The target is a zinc-ribbon domain-containing protein from Streptomyces, or possibly one domain of it, and the binder is a nanobody (VHH).

Target sequence: MGYELRAQYAEGASPSSAGPLLEIWHMTEEGETQALCGRRLDPAAWTQPSTAWGTPAADPFCRECGVRYLRMGVG

Starting binder: QLQLVESGGGLVQAGGSLRLSCTASGSAKAMGWFRQGPGKEREFVASIFSITGTTYYVDSVKGRFTISRDNAKNTLYLQMNSLKSEDTAVYYCAAWGFVGGILVRHWGKGTRVTVSS

Co-folded model of the target and the binder:
Amino acid sequence: MGYELRAQYAEGASPSSAGPLLEIWHMTEEGETQALCGRRLDPAAWTQPSTAWGTPAADPFCRECGVRYLRMGVG
Amino acid sequence: QLQLVESGGGLVQAGGSLRLSCTASGSAKAMGWFRQGPGKEREFVASIFSITGTTYYVDSVKGRFTISRDNAKNTLYLQMNSLKSEDTAVYYCAAWGFVGGILVRHWGKGTRVTVSS
């Protein structure tokens, strides 16, 4: 089971109408809408591969999701 | 294989400071520190991303610990100020990278920090 990034938009915004209203990226399990931090996200929100995390493409990023994901590394 | 060598651990009085160092044999997407106190599980302390310089801290160390990196030397630092007895632990350097989309974590051997009251 893999992970992916999922967007959080400003209150009342949607992916189809709200490109400039992107607020922050979160980490979820693939196909899930609840982020590692516990926030529920829009099922239709934009996603990115988890490898975008830590690059400008996924900025800003939820700090709690980041800490939780770092704890999950294999090894 | 990525190798991590920590240094800077020792005995220090409460309220004091220490700086830990970790030299990596190569680059990583992120580097950071964990610690393991007596009878406890290893816990996340702080991390820093190589590209963005973004830092993360566990709440219990915010304002007291500062993570930084010298990219030219592949060296990670943890400045620990206002140390408390609960900071006593073996501190482990960690480095993360992606292998086939999987987040892989490498560990150093650890350096012991003892905070006396």

The site on the target combines helical residues (S50, T51, R63, G66, V67 and Y69 to M72) with loop residues (W53 to P56, F61 and G73 to G75). Numbering runs sequentially along each chain and follows no antibody scheme.

All structures and binding effects here are computed, not measured, and may be mistaken. Each mutant is built on and compared with the reference, the best design so far, which at first is the starting binder.

## L103R

What happens to binding if we go with L103R?

Prediction: Binding gets much weaker. The binder's L103 rests against target W53, Y69 and G73 and forms a backbone hydrogen bond with V74. The mutant cannot be placed reliably, probably because a charged arginine suits this aromatic patch poorly.

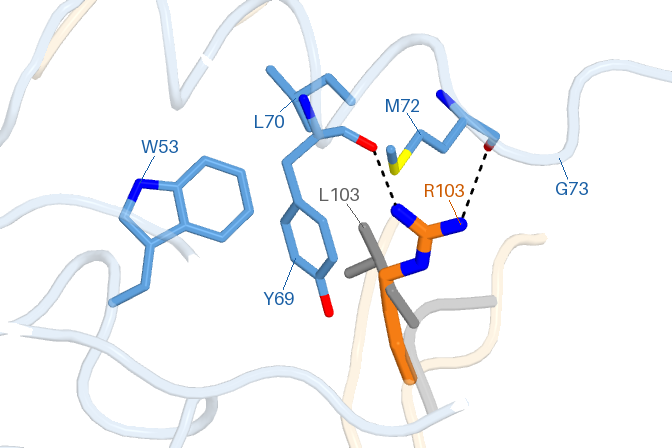
L103R near target W53, Y69 and G73, with the old side chain gray, the new one orange and target residues blue. Each close-up shows one of several predicted models, with close polar atoms joined by dashes; the text goes by what most predictions agree on, which may be fewer bonds.

## F49W and L103F

Does F49W with L103F weaken or strengthen the association?

Prediction: It weakens it greatly. Binder F49 lies against target W53 and G54, and binder L103 also meets W53. With both enlarged, no dependable binding arrangement emerges. Crowding is plausible, but neither replacement can be blamed alone.

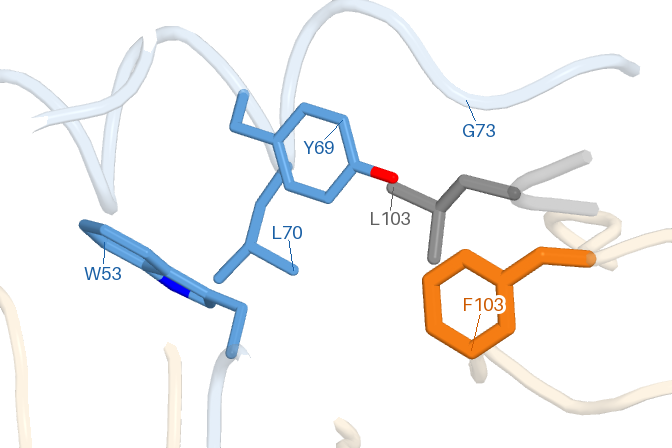
L103F beside target W53, Y69, L70 and G73.

## I51D and T55Y

How do I51D and T55Y affect affinity?

Prediction: There is no discernible effect, and the reference stays. Binder residue 51 only grazes target G54 in either form. The new Y55 hydrogen-bonds to target R63 through its backbone, while binder K29 loses a bond to target T51. These small changes may offset each other.

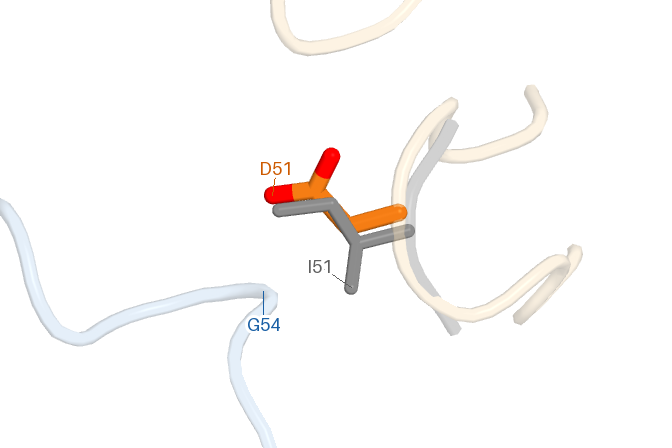
I51D beside target G54.

## R105Q

How does R105Q fare against the target, compared with the reference?

Prediction: It fares far worse. Binder R105 hydrogen-bonds to the target backbone at L70, R71, G73 and G75, where a helix gives way to the chain's tail. Glutamine, shorter and neutral, probably cannot span that network, and the mutant's placement is uncertain.

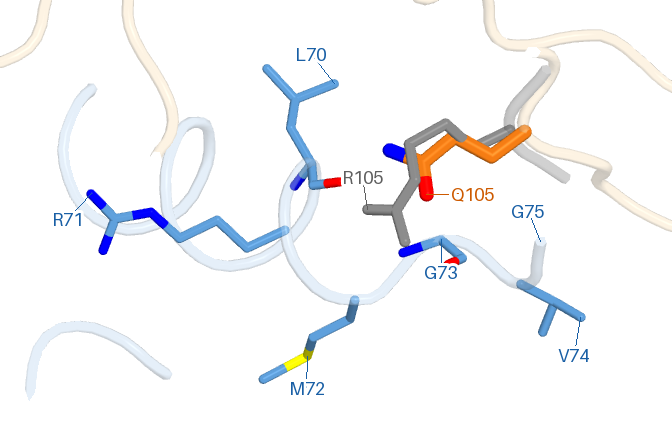
R105Q laid onto the reference's pose, with target L70 to G75.

## R105V

What does R105V do to the interaction?

Prediction: It loosens it severely. Valine's side chain cannot donate any of the hydrogen bonds that arginine gives the target backbone, which likely explains why no convincing complex emerges.

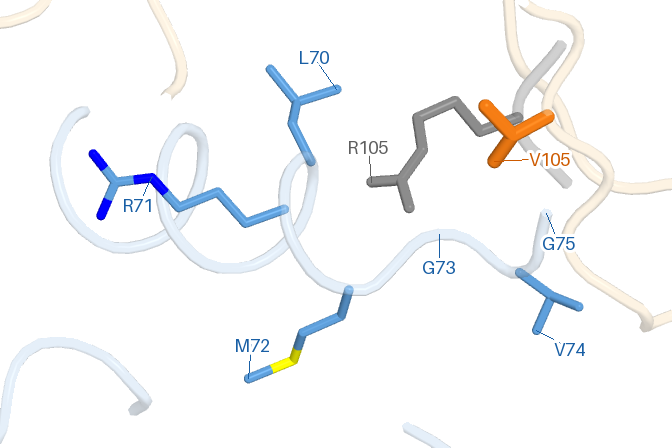
R105V overlaid on the reference's pose, with target L70 to G75.

## Y56L

What happens to binding with Y56L?

Prediction: It improves greatly, and this mutant becomes the reference. Leucine keeps tyrosine's contacts with target R63, G66 and V67 and adds F61. Binder F49 and T54 now reach F61 too, suggesting that the smaller nonpolar side chain lets the surfaces settle closer.

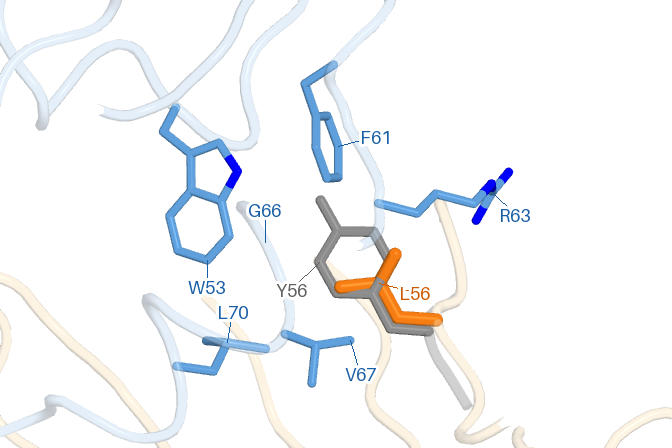
Y56L among target F61, R63, G66 and V67.

## L56Q

Does L56Q weaken or strengthen the association?

Prediction: It weakens it. Glutamine still meets target R63 and V67 but loses F61 and G66, and binder F44 parts from target L70. A polar amide seems a poorer match than leucine for this largely nonpolar patch.

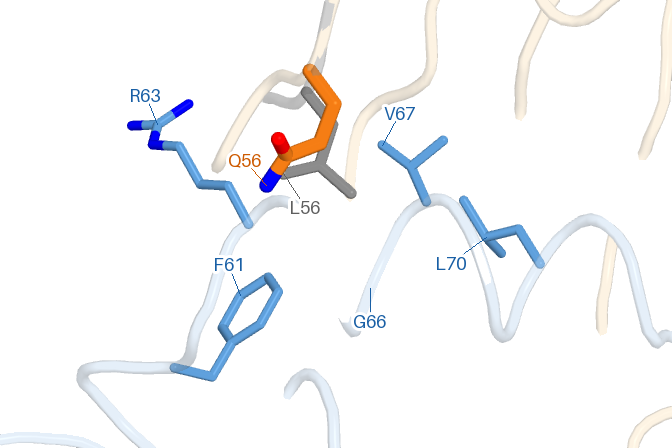
L56Q among target F61, R63, G66 and V67.

## T55G and F98R

What is the effect of T55G with F98R on affinity?

Prediction: Affinity falls sharply. In the reference, the backbone of binder T55 bonds to target R63, and binder F98 leans on target T51 and Y69. The mutant has no trustworthy placement. Glycine's flexibility, the exchange of a ring for a charge, or both could be responsible.

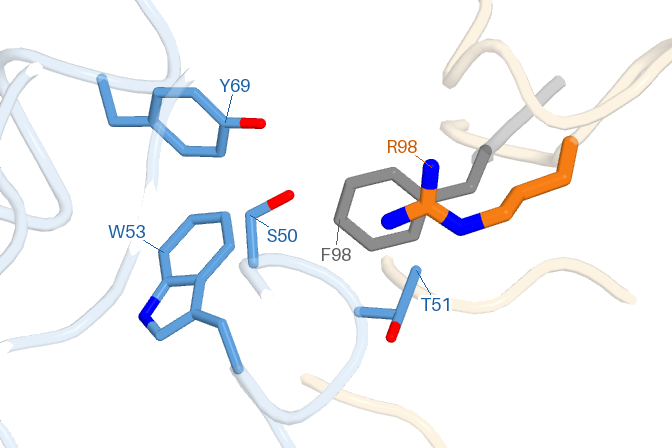
F98R near target S50, T51, W53 and Y69.

## K29H and G97N

How does K29H with G97N fare against the target?

Prediction: It fares better and becomes the reference. Binder K29 only brushes target T51, W53 and T55, whereas histidine bonds to the W53 backbone and sits against G54. Binder residue 97 has no lasting target contact in either form. The contacts change at position 29, but the gain belongs to the pair.

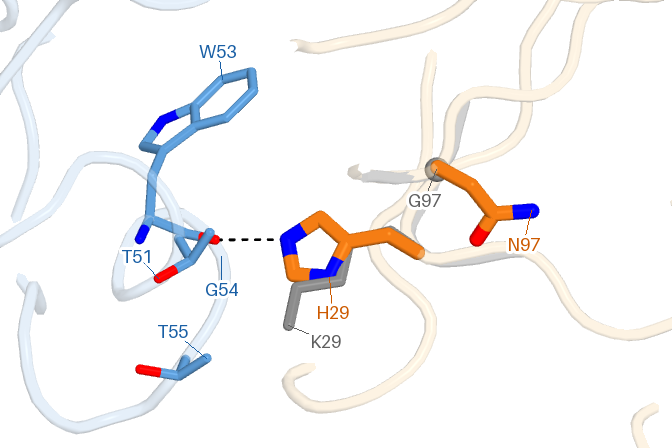
K29H and G97N, with target T51, W53, G54 and T55.

## S47D and L56H

What do S47D and L56H do to the interaction?

Prediction: They loosen it drastically. Binder S47 skims target L70, while binder L56 fits against target F61, R63 and G66. The mutant cannot be positioned with confidence, perhaps because a charge and a polar ring are costly to bury here.

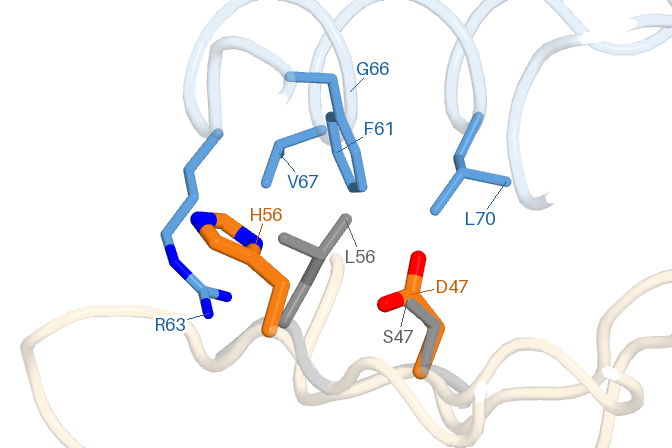
L56H and S47D laid onto the reference's pose, with target F61, R63, G66, V67 and L70.

## F98Y

What happens to binding if we choose F98Y?

Prediction: Binding gets weaker. Binder F98 contacts target S50, T51 and Y69. Tyrosine stays against T51 and Y69 and adds hydrogen bonds to Y69 and the S50 backbone, so the contacts do not explain the loss. Those bonds may fail to repay the cost of taking the hydroxyl out of water.

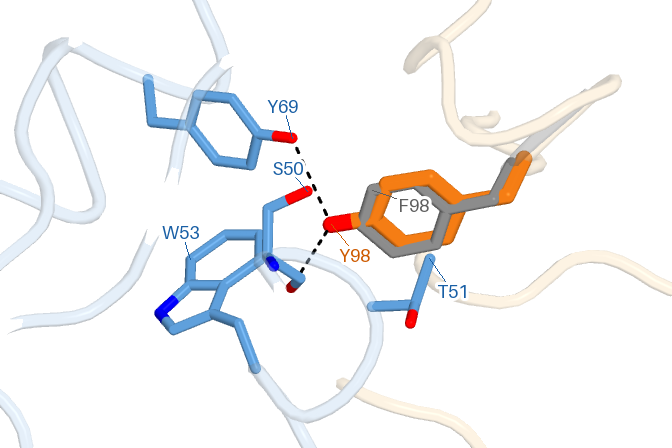
F98Y near target S50, T51, W53 and Y69.

## R105N

Does R105N weaken or strengthen the association?

Prediction: It weakens it greatly. Asparagine touches target V74 and bonds to the G75 backbone, but arginine's other hydrogen bonds vanish. Binder L103 also loses target G73 and V74, and binder F98 loses target Y69. New contacts from binder F44 and W107, to target R71 and V74 respectively, apparently cannot compensate.

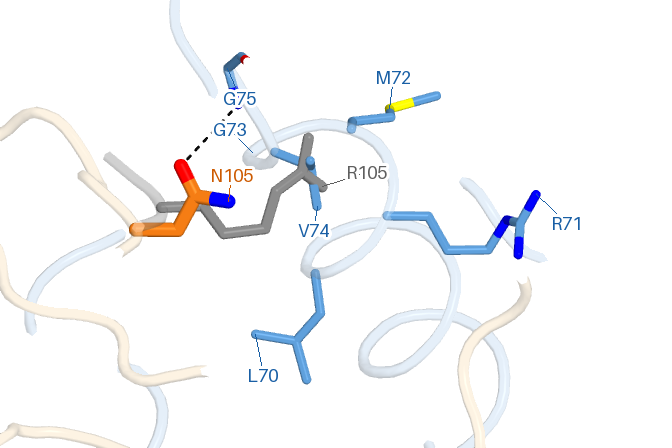
R105N beside target L70 to G75.

## H29I and F49L

How do H29I and F49L affect affinity?

Prediction: Affinity increases, and this mutant becomes the reference. Isoleucine gives up histidine's hydrogen bond and only grazes target W53, while leucine keeps phenylalanine's contacts with target W53, G54 and F61. Binder F44 gains target R71, and binder I102 gains target V74. The interface may seat better overall, though neither replacement is isolated.

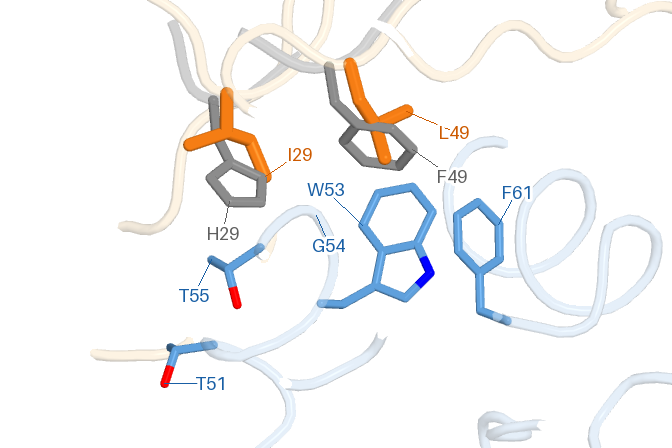
F49L and H29I, with target T51, W53, G54, T55 and F61.

## I29D

How does I29D fare compared with the reference?

Prediction: It fares far worse. Isoleucine's faint touch on target W53 disappears, and aspartate finds no steady partner. So small a contact hardly explains the drop, and a negative charge may instead disturb this binder loop.

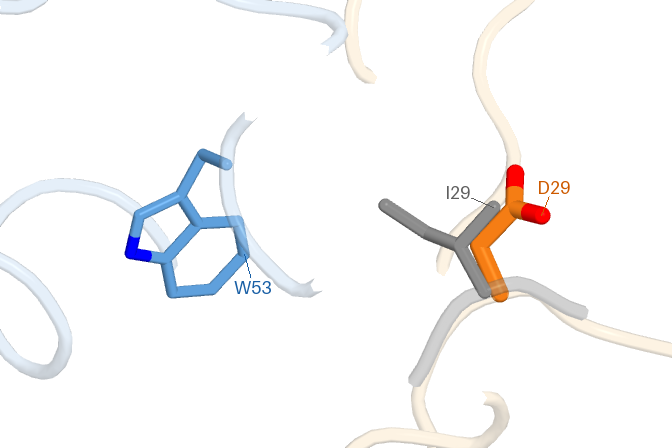
I29D beside target W53.

## W96V

What does W96V do to the interaction?

Prediction: It loosens it severely. Binder W96 both lies against target L70 and hydrogen-bonds to its backbone. Valine has neither the broad ring nor its NH group, a likely reason the mutant finds no reliable fit.

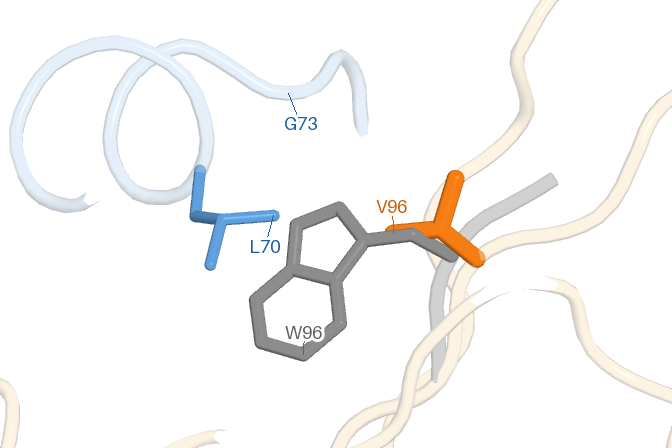
W96V laid onto the reference's pose, with target L70 and G73.

## L49F and L56Y

What happens to binding with L49F and L56Y?

Prediction: Binding gets much weaker. With the starting aromatics restored, binder positions 49, 54 and 56 all lose target F61, and position 56 also loses G66. Binder I102 leaves target V74, and binder L103 trades target L70 for W53. As with Y56L, the pattern suggests that bulk here holds the binder away from F61.

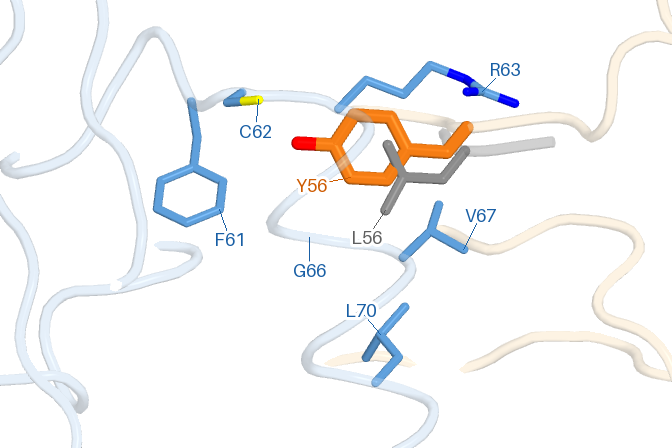
L56Y among target F61, R63, G66 and V67.

## L49Y and I102E

Does L49Y with I102E weaken or strengthen the association?

Prediction: It weakens it greatly. Tyrosine retains target W53, G54 and F61, glutamate retains V74, and binder I51 even gains target P56, so lost packing is no explanation. The cost may come from polar groups on nonpolar surfaces, or from binder K62 now approaching the like-charged target R63.

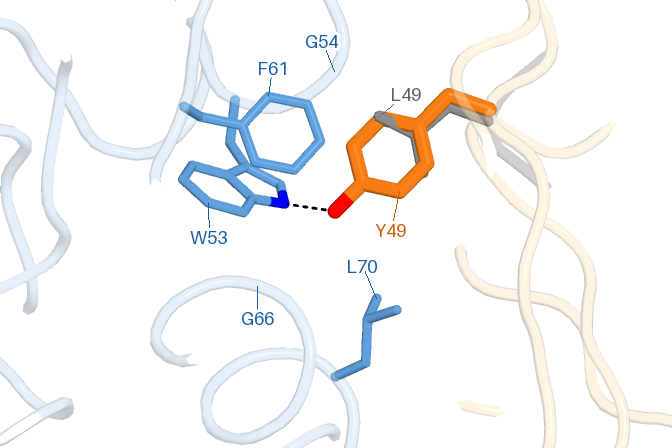
L49Y near target W53, G54 and F61.

## F98Y and R105Q

What is the effect of F98Y with R105Q on affinity?

Prediction: Affinity decreases. Tyrosine again bonds to target S50 and Y69. Glutamine keeps the contact with target G73 and the backbone pairing with V74, but loses arginine's side-chain hydrogen bonds. The contacts do not show why the drop is milder than for R105Q in the starting binder.

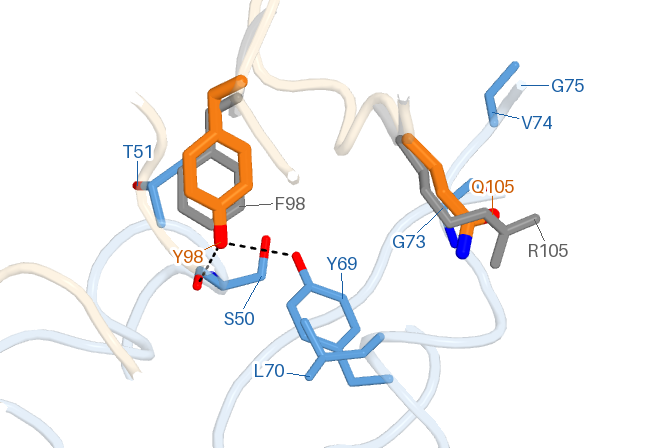
R105Q and F98Y, with target S50, T51, Y69, L70 and G73 to G75.

## Which design comes out on top?

The best design carries K29I, F49L, Y56L and G97N, and is predicted to bind far better than the starting binder.

Final binder: QLQLVESGGGLVQAGGSLRLSCTASGSAIAMGWFRQGPGKEREFVASILSITGTTLYVDSVKGRFTISRDNAKNTLYLQMNSLKSEDTAVYYCAAWNFVGGILVRHWGKGTRVTVSS

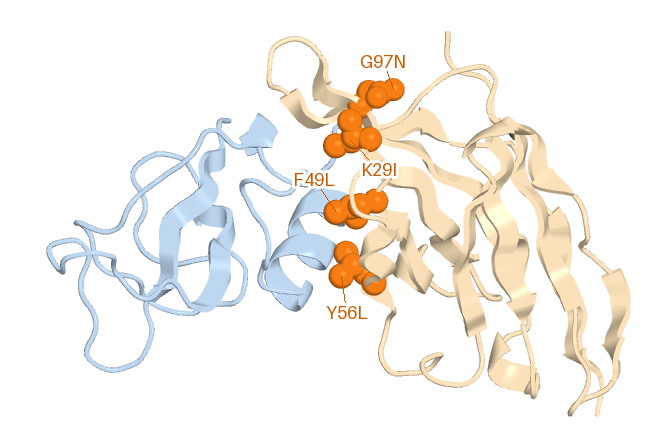
The final complex, with the target pale blue, the binder pale orange and side chains that differ from the start as orange spheres.

## What does this target want from a binder?

The predictions favor compact nonpolar side chains around target F61. Leucine at binder position 56 is the clearest case, beating both tyrosine and glutamine. Leucine at 49, isoleucine at 29 and asparagine at 97 are also favored, though each gains only as part of a pair.

Along target L70 to G75, the models favor hydrogen-bond donors that reach the backbone: binder R105 and W96, supported by the untested W107. They also prefer leucine at binder 103 and phenylalanine at 98, both against target Y69.

The predictions argue against shortening binder R105 or W96, placing arginine at 103 or aspartate at 29, and adding bulk or polarity at 56. Extra hydrogen bonds, as with F98Y, do not guarantee better predicted binding.